# Reshaping a nanobody against a DUF448 protein

An asparagine in a short loop, flanked in sequence by a cysteine and an aspartate, marks this site on the DUF448 domain-containing protein from a Clostridiales bacterium. Our binder is a 123-residue nanobody whose CDR3 loop lies against that asparagine.

Target sequence: MKSNKQPTRTCIACKQQNDKKNLLRIVKTEDGAVLDKTGKSNGRGAYICNDIKCIEKCIKSKALNRAFSTNIQPNVYEKLKEDFLAGNNQ

Starting nanobody: QVQLVESGGGLAQAGGSLRLSCAASGRIPSNYIMAWFRQPPGKEREFVAAGVWSDDSTYYADSVKGRFTISRDNAKNTVYLQMNSLKPEDTAVYYCAAFISGPYTPRYTERYWGQGTQVTVSS

Predicted structure:
């Protein structure tokens, strides 16, 4: 039996492991953080469920501040929520 | 497969109100988000409001909070956007959308879009 595990990552919001296909990647940028729409973005990444409840938990708990070891401004979090709802990561 | 049809657009004066409707064909699964987007002239499409079909959770863009209300009528398979205190910057084509959200939802899940309805707000 060959072990071909699906890639898994931990959601920064709910802390559950999930298949990478079910996760959105957020990439640290010089000015903050963005959803990785291309899959080609270099830099430090964090993963979050494709779930509005996880997006909101991330905002409330400021999970990106810990993931990127820096202060992420509130307007960056709100833009991430808007981009998630708009589907710009798809 | 869900098909969405928007209606209720038109002309309004600043300070006025309009109510948009989005009728869905077929049943909307409980894990769907129903949302309104708008595309102002010369700008990218932007999020306006969303509601989770299965509960009372709602979400609004900061620019419309306190003025717009999303609601639904399950019997009519219809989502509404009540737009009060309209401003000229609310002028846009408004789109209804439906998509799945959840912990086991692949990130490239299909989204359904309506054809849009024009809202024009004059001063």
């Amino acid at each position: 039996m060959k072990s071909n595990k699906q890639p898994t990552r931990t959601c920064i919001a709910c802390k559950q492991q999930n298949d990478k296909k079910n996760l959105l990647r957020i990439v640290k940028t010089e000015d903050g953080a963005v959803l990785d729409k291309t899959g080609k973005s270099n830099g430090r990444g964090a993963y979050i469920c494709n779930d509005i409840k996880c997006i909101e938990k991330c905002i409330k708990s400021k999970a990106l501040n810990r993931a990127f070891s820096t202060n992420i401004q509130p307007n960056v979090y709100e833009k991430l929520k808007e981009d998630f709802l708009a589907g710009n990561n798809q | 497969q869900v098909q969405l049809v928007e209606s209720g657009g038109g002309l309004a004066q600043a300070g006025g109100s309009l109510r948009l409707s989005c009728a869905a064909s077929g049943r909307i699964p409980s894990n769907y988000i129903m949302a309104w987007f708008r595309q102002p002239p010369g700008k990218e499409r932007e999020f306006v409001a969303a509601g989770v079909w299965s509960d009372d959770s709602t979400y609004y863009a900061d620019s419309v909070k306190g003025r717009f209300t999303i609601s639904r009528d399950n019997a009519k398979n219809t989502v509404y956007l009540q737009m009060n205190s309209l401003k000229p910057e609310d002028t846009a084509v408004y789109y209804c959308a439906a998509f799945i959200s959840g912990p086991y939802t692949p990130r490239y899940t299909e989204r359904y879009w309506g054809q849009g309805t024009q809202v024009t707000v004059s001063s």

All structures and outcomes here are computed, with each mutation's effect inferred from a predicted complex and never measured. Numbering is sequential along each chain, with no antibody scheme.

At the start, the nanobody's Gly102, Thr105 and Pro106 use their backbones to hydrogen-bond with that asparagine, target Asn50. Nearby, nanobody Ile33, Phe47 and Phe37 rest on target Ile52, Leu85 and Ala86, respectively. Mutations are always in the nanobody, and each variant is built on and compared with the working design, the best so far.

## 1. Ala50Ser + Tyr104Phe

Ala50 in CDR2 grazes target Leu85, and Tyr104 in CDR3 brushes target Asn18 and Asn22. The modelled interaction gets weaker, so the starting design stays.

Ser50 hydrogen-bonds to the Leu85 backbone and Phe104 lies on target Lys37, Thr38 and Gly39, but the nanobody shifts. Its Ile33, Phe37 and Phe47 leave their original partners, a loss the new contacts apparently cannot repay.

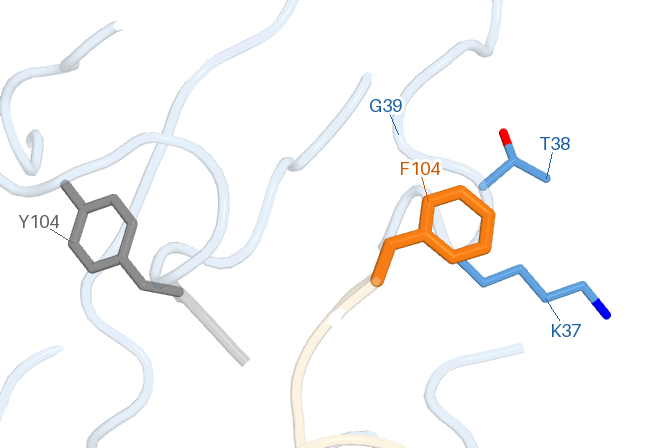
Tyr104Phe by target Lys37, Thr38 and Gly39, with the old binder laid onto the new pose (old side chain gray, new orange, target blue). Each close-up shows one of several predicted models, with close polar atoms joined by dashes; the text goes by what most predictions agree on, which may be fewer bonds.

## 2. Gly102Asn + Pro106Ile

Both of these CDR3 residues hydrogen-bond through their backbones to target Asn50. The pair is predicted to be strongly deleterious and is dropped.

No reliable pose emerges. Glycine permits unusual backbone angles and proline restricts them, so either replacement could distort the loop.

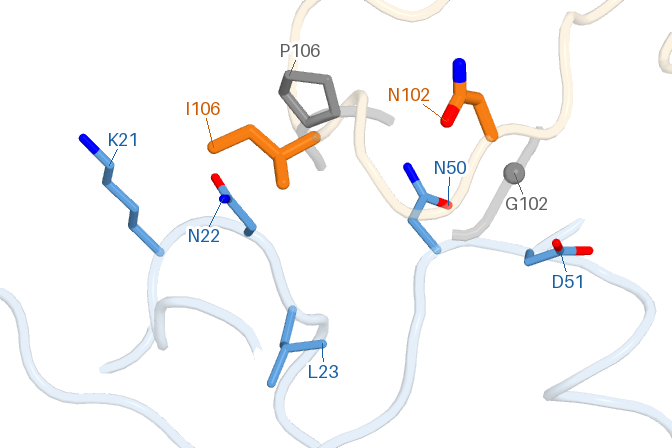
Gly102Asn and Pro106Ile with target Lys21, Asn22, Leu23, Asn50 and Asp51.

## 3. Pro29Arg + Thr105Val

Pro29 in CDR1 has no lasting target contact, while Thr105 in CDR3 bonds to target Asn50 through its backbone. The modelled interaction gets stronger, and both mutations enter the working design.

Arg29 also stays off the target. Valine, shaped like threonine but without the hydroxyl, keeps the backbone bond. These contacts explain neither the gain nor which mutation supplies it.

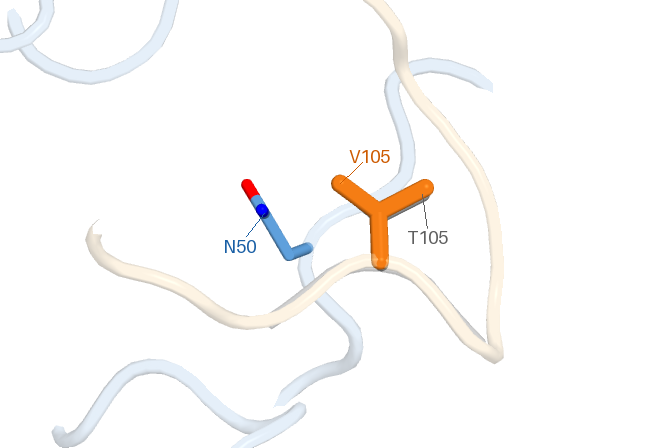
Thr105Val beside target Asn50.

## 4. Gly102Tyr + Tyr104Trp

In CDR3, Gly102 shares a backbone hydrogen bond with target Asn50, and Tyr104 lightly touches target Asn18 and Asn22. Predicted binding gets much weaker, and neither mutation is kept.

The complex has no dependable pose. As in variant 2, Gly102 is replaced, suggesting little room for a side chain there, though a second mutation clouds both cases.

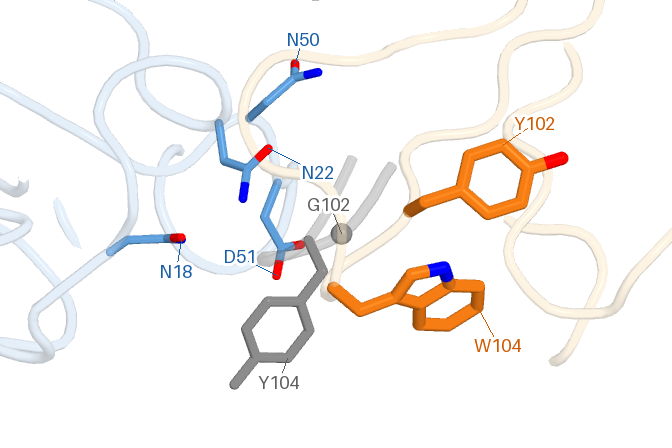
Gly102Tyr and Tyr104Trp laid onto the earlier pose, near target Asn18, Asn22, Asn50 and Asp51.

## 5. Phe99Trp

Phe99 in CDR3 rests against target Leu85. The mutation is predicted to be beneficial and joins the working design.

Trp99 only skims Leu85. Nanobody Tyr104 settles onto target Asn18, while Phe37 loses contact with Leu85 and Val105 loses its bond to Asn50. The larger ring may help by adjusting the loop, but the contacts offer no clear explanation.

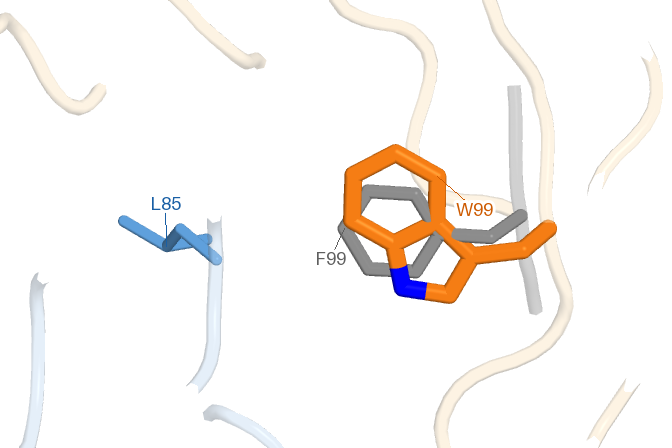
Phe99Trp next to target Leu85.

## 6. Val105His

Val105 in CDR3 now makes only glancing contact with target Asn22 and Asn50. Histidine makes the modelled interaction much weaker, so valine stays.

His105 brushes target Lys21, Asn22, Leu23 and Asn50. Meanwhile nanobody Ser101 loses its bond to the target Ile52 backbone, and Arg107 loses its backbone bond and packing with Lys21. The ring probably displaces a loop that accommodates the more compact threonine or valine.

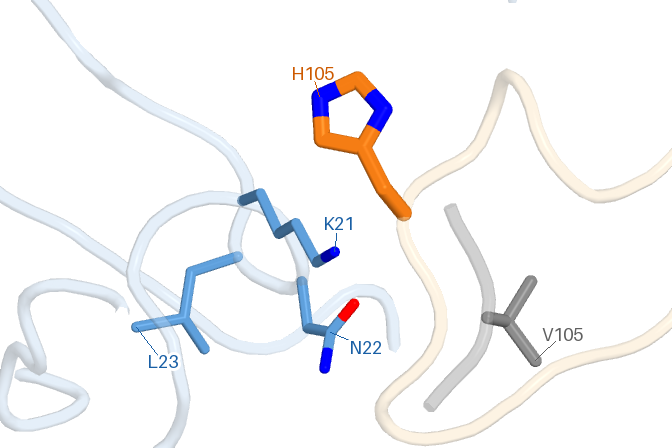
Val105His near target Lys21, Asn22 and Leu23, with the old binder laid onto the new pose.

## 7. Arg111Asn

Arg111 in CDR3 hydrogen-bonds to the backbone of target Phe84, Leu85 and Ala86, at the end of a helix. The change is predicted to be highly deleterious and is discarded.

Asn111 merely grazes target Asn88 and Asn89. A helix's C-terminal end exposes carbonyl oxygens that suit arginine's long, positive side chain. Asparagine is neutral and probably too short to cap them.

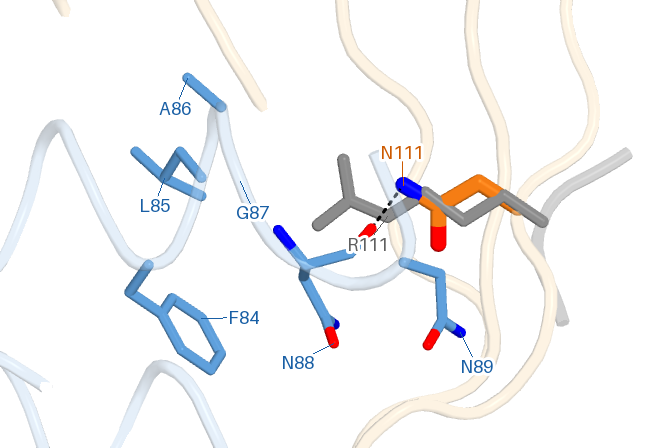
Arg111Asn alongside target residues Phe84 through Asn89.

## 8. Arg107Glu

Arg107 in CDR3 bonds to the backbones of target Lys20 and Lys21 and lies against Lys21 and Leu23. With glutamate, the modelled interaction gets weaker, and arginine is retained.

Only the backbone bond to Lys21 survives. An acid might seem suited to neighboring lysines, but no salt bridge appears. Arginine's reach and hydrogen-bond donors probably matter more here.

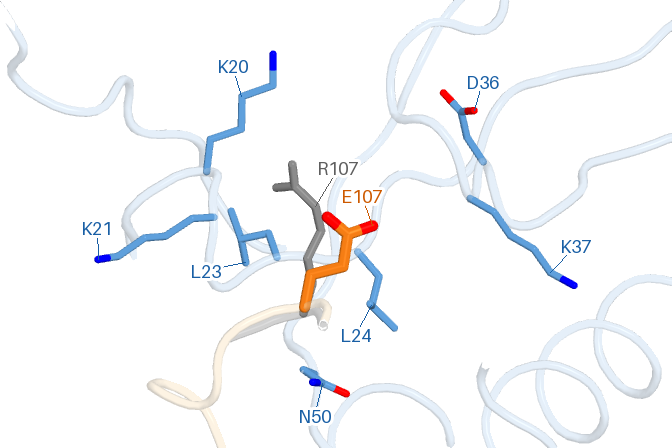
Arg107Glu with target residues including Lys20, Lys21 and Leu23.

## 9. Val52Leu

Nanobody Val52 in CDR2 just reaches the target's Ile52. Leucine is predicted to be beneficial and becomes part of the working design.

Leu52 sits snugly against that isoleucine. One extra carbon likely closes a gap between two hydrophobic surfaces.

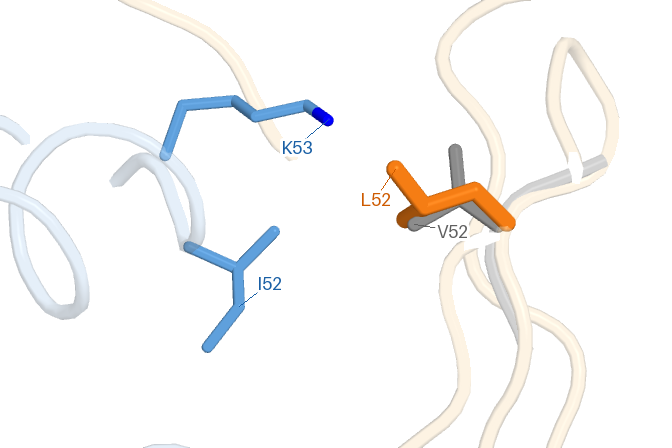
Val52Leu beside target Ile52 and Lys53.

## 10. Tyr104Asn

Tyr104 in CDR3 now leans on target Asn18. The swap is predicted to be roughly neutral, leaving tyrosine in place.

Asn104 hydrogen-bonds to Asn18, while nanobody Trp99 loses packing on target Leu85 and Arg107 loses a bond to the target Lys21 backbone. Gains and losses may cancel, and an aromatic ring seems optional here.

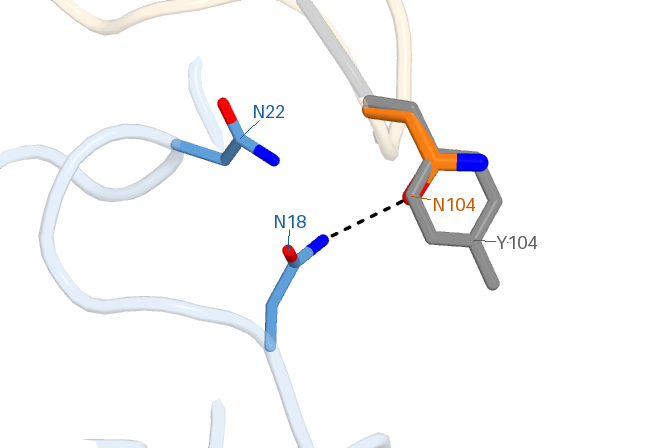
Tyr104Asn near target Asn18 and Asn22.

## 11. Pro106Leu + Arg111Asn

In CDR3, Pro106 bonds through its backbone to target Asn50, and Arg111 caps the target helix at Phe84 to Ala86. The modelled interaction gets far weaker, and the pair is set aside.

Leu106 trades the Asn50 bond for packing on target Lys21. Asn111 touches target Asn88 and Asn89, bonding to the former's backbone, but the cap is gone. Since Arg111Asn alone was predicted to be very costly, this says little about leucine.

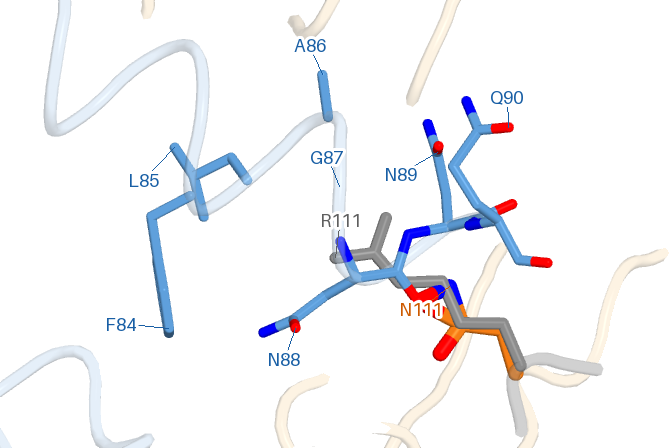
Arg111Asn with target residues Phe84 through Gln90.

## 12. Tyr59Lys

Tyr59 in CDR2 covers target Ile52, Glu56 and Leu85 and hydrogen-bonds to Glu56. Lysine is predicted to be severely deleterious, so tyrosine remains.

Lys59 contacts only target Lys81, and nanobody Asp55 loses a salt bridge to target Lys53. A flexible, charged chain apparently cannot replace a ring that spans hydrophobic residues while offering a hydroxyl to the acid.

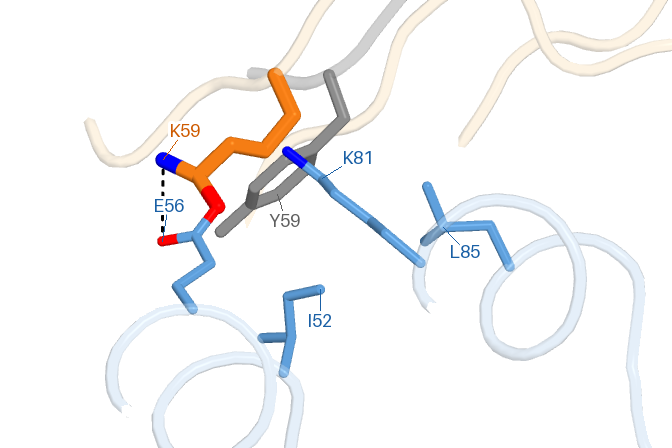
Tyr59Lys among target Ile52, Glu56, Lys81 and Leu85.

## 13. Ala50Tyr

Ala50 in CDR2 sits in faint contact with target Leu85. Predicted binding becomes much weaker, and the working design keeps alanine.

Tyr50 presses on target Ile52, Lys81 and Leu85 and hydrogen-bonds to Glu56 and Lys81. However, nanobody Tyr59 loses its packing on Ile52 and Glu56, and Phe37 leaves target Ala86. The new ring seems to crowd out a well-placed neighbor, so a well-connected residue can still harm the whole.

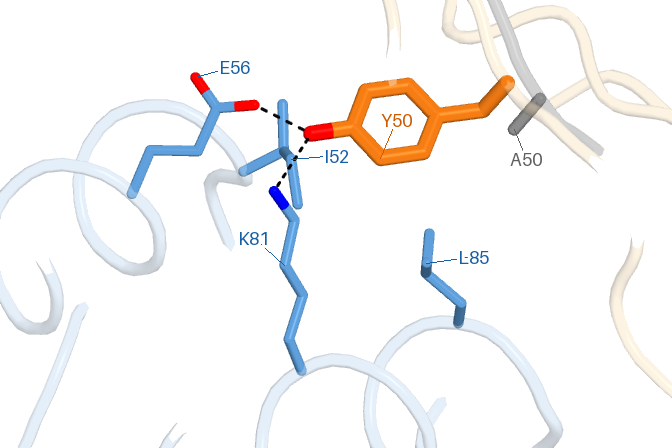
Ala50Tyr facing target Ile52, Glu56, Lys81 and Leu85.

## 14. Leu52Met + Tyr59Leu + Tyr104Asp

In CDR2, Leu52 meets target Ile52, and Tyr59 spans target Ile52, Glu56 and Leu85. Tyr104 in CDR3 rests on target Asn18. Together the mutations are predicted to be strongly deleterious, and none is adopted.

Met52 holds its contact, while Asp104 only skims Asn18 and Asn22. Leu59 touches Glu56, Lys81 and Leu85 but loses Ile52 and the hydrogen bond. Nanobody Ser101 and Arg107 each lose a bond too. Removing Tyr59 is a plausible cause given variant 12, though it is not isolated here.

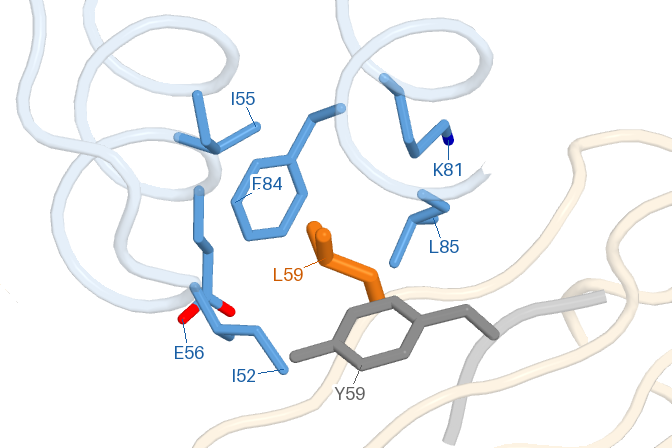
Tyr59Leu with target residues including Ile52, Glu56, Lys81 and Leu85.

## 15. Ser57Val + Ile100Glu + Tyr108Asp

Ser57 in CDR2 hydrogen-bonds to target Lys53. In CDR3, Ile100 has no regular partner, and Tyr108 bonds to the target Lys37 backbone. The modelled interaction gets stronger, and all three are carried forward.

None of the new residues touches the target consistently. Nanobody Val105 regains its bond to target Asn50, while Asp55 loses its salt bridge. Added negative charge might suit this lysine-rich target, but the contacts leave the gain unexplained and no single mutation can take credit.

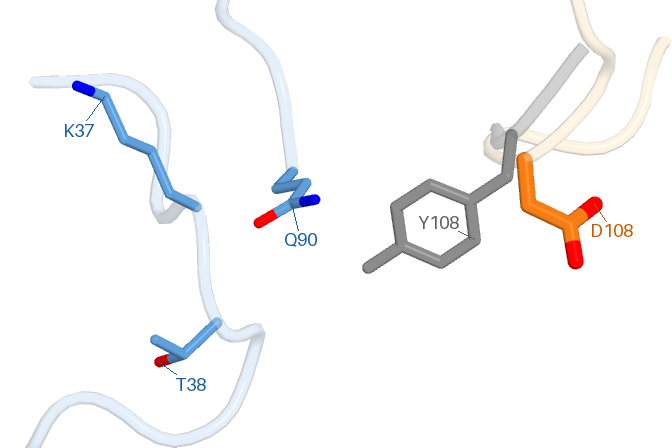
Tyr108Asp with target Lys37, Thr38 and Gln90.

## 16. Asp55Glu

Asp55 in CDR2 now only brushes target Lys53. The modelled interaction is essentially unchanged, so aspartate stays.

The longer Glu55 forms a salt bridge with Lys53. Such a pair may add little if water already solvates both charges well.

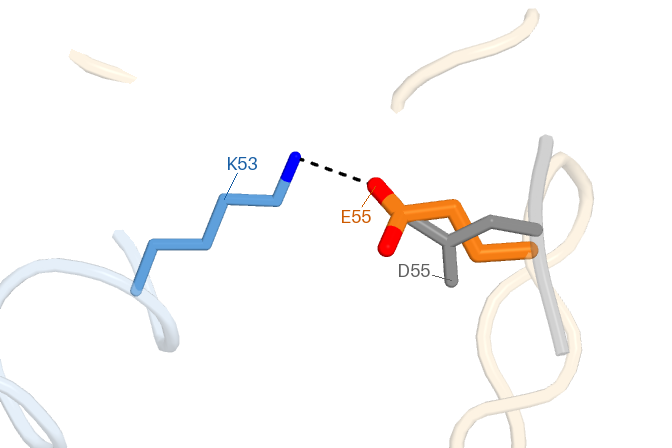
Asp55Glu beside target Lys53.

## 17. Ala50Lys + Leu52Glu + Tyr104Phe

In CDR2, Ala50 grazes target Leu85, and Leu52 now lightly touches target Ile52 and Lys53. Tyr104 in CDR3 skims target Asn18 and Asn22. The combination is predicted to be highly deleterious and is not kept.

The prediction settles on no trustworthy pose. Two charges beside a hydrophobic patch could be responsible, but the three effects cannot be separated.

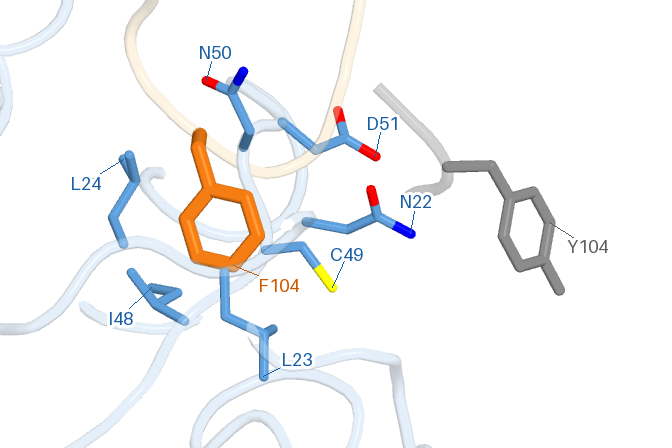
Tyr104Phe laid onto the earlier pose, with target residues including Asn22, Leu23 and Asn50.

## The final design

The best design is variant 15, carrying Pro29Arg + Val52Leu + Ser57Val + Phe99Trp + Ile100Glu + Thr105Val + Tyr108Asp. Its modelled interaction is far stronger than the starting one, and its interface is predicted with confidence.

Final nanobody: QVQLVESGGGLAQAGGSLRLSCAASGRIRSNYIMAWFRQPPGKEREFVAAGLWSDDVTYYADSVKGRFTISRDNAKNTVYLQMNSLKPEDTAVYYCAAWESGPYVPRDTERYWGQGTQVTVSS

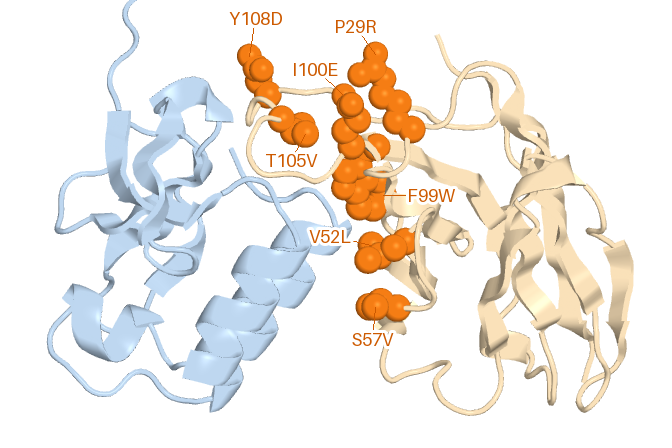
The final complex, target pale blue and nanobody pale orange, with mutated side chains as orange spheres.

## What this target wants

The predictions favor a CDR3 whose backbone fits target Asn18, Asn50 and Ile52, through hydrogen bonds from nanobody residues 101 to 103, 105 and 106. A compact side chain suits position 105, and Gly102 and Pro106 look safest preserved, although neither was changed alone. Two nanobody arginines flank this fit: Arg107 engages target Lys20, Lys21 and Leu23, and Arg111 caps the helix at target Phe84 and Leu85.

Over target Ile52, Leu85 and Ala86, the predictions favor a hydrophobic face built from nanobody Ile33, Phe37, Phe47, Leu52 and Trp99, with a small alanine at 50 and Tyr59 bonding to target Glu56. Position 104 tolerates asparagine, and either acid serves at 55. They disfavor bulky rings at 50 or 105, shorter replacements for those two arginines, loss of Tyr59, and new contacts made at the expense of established ones.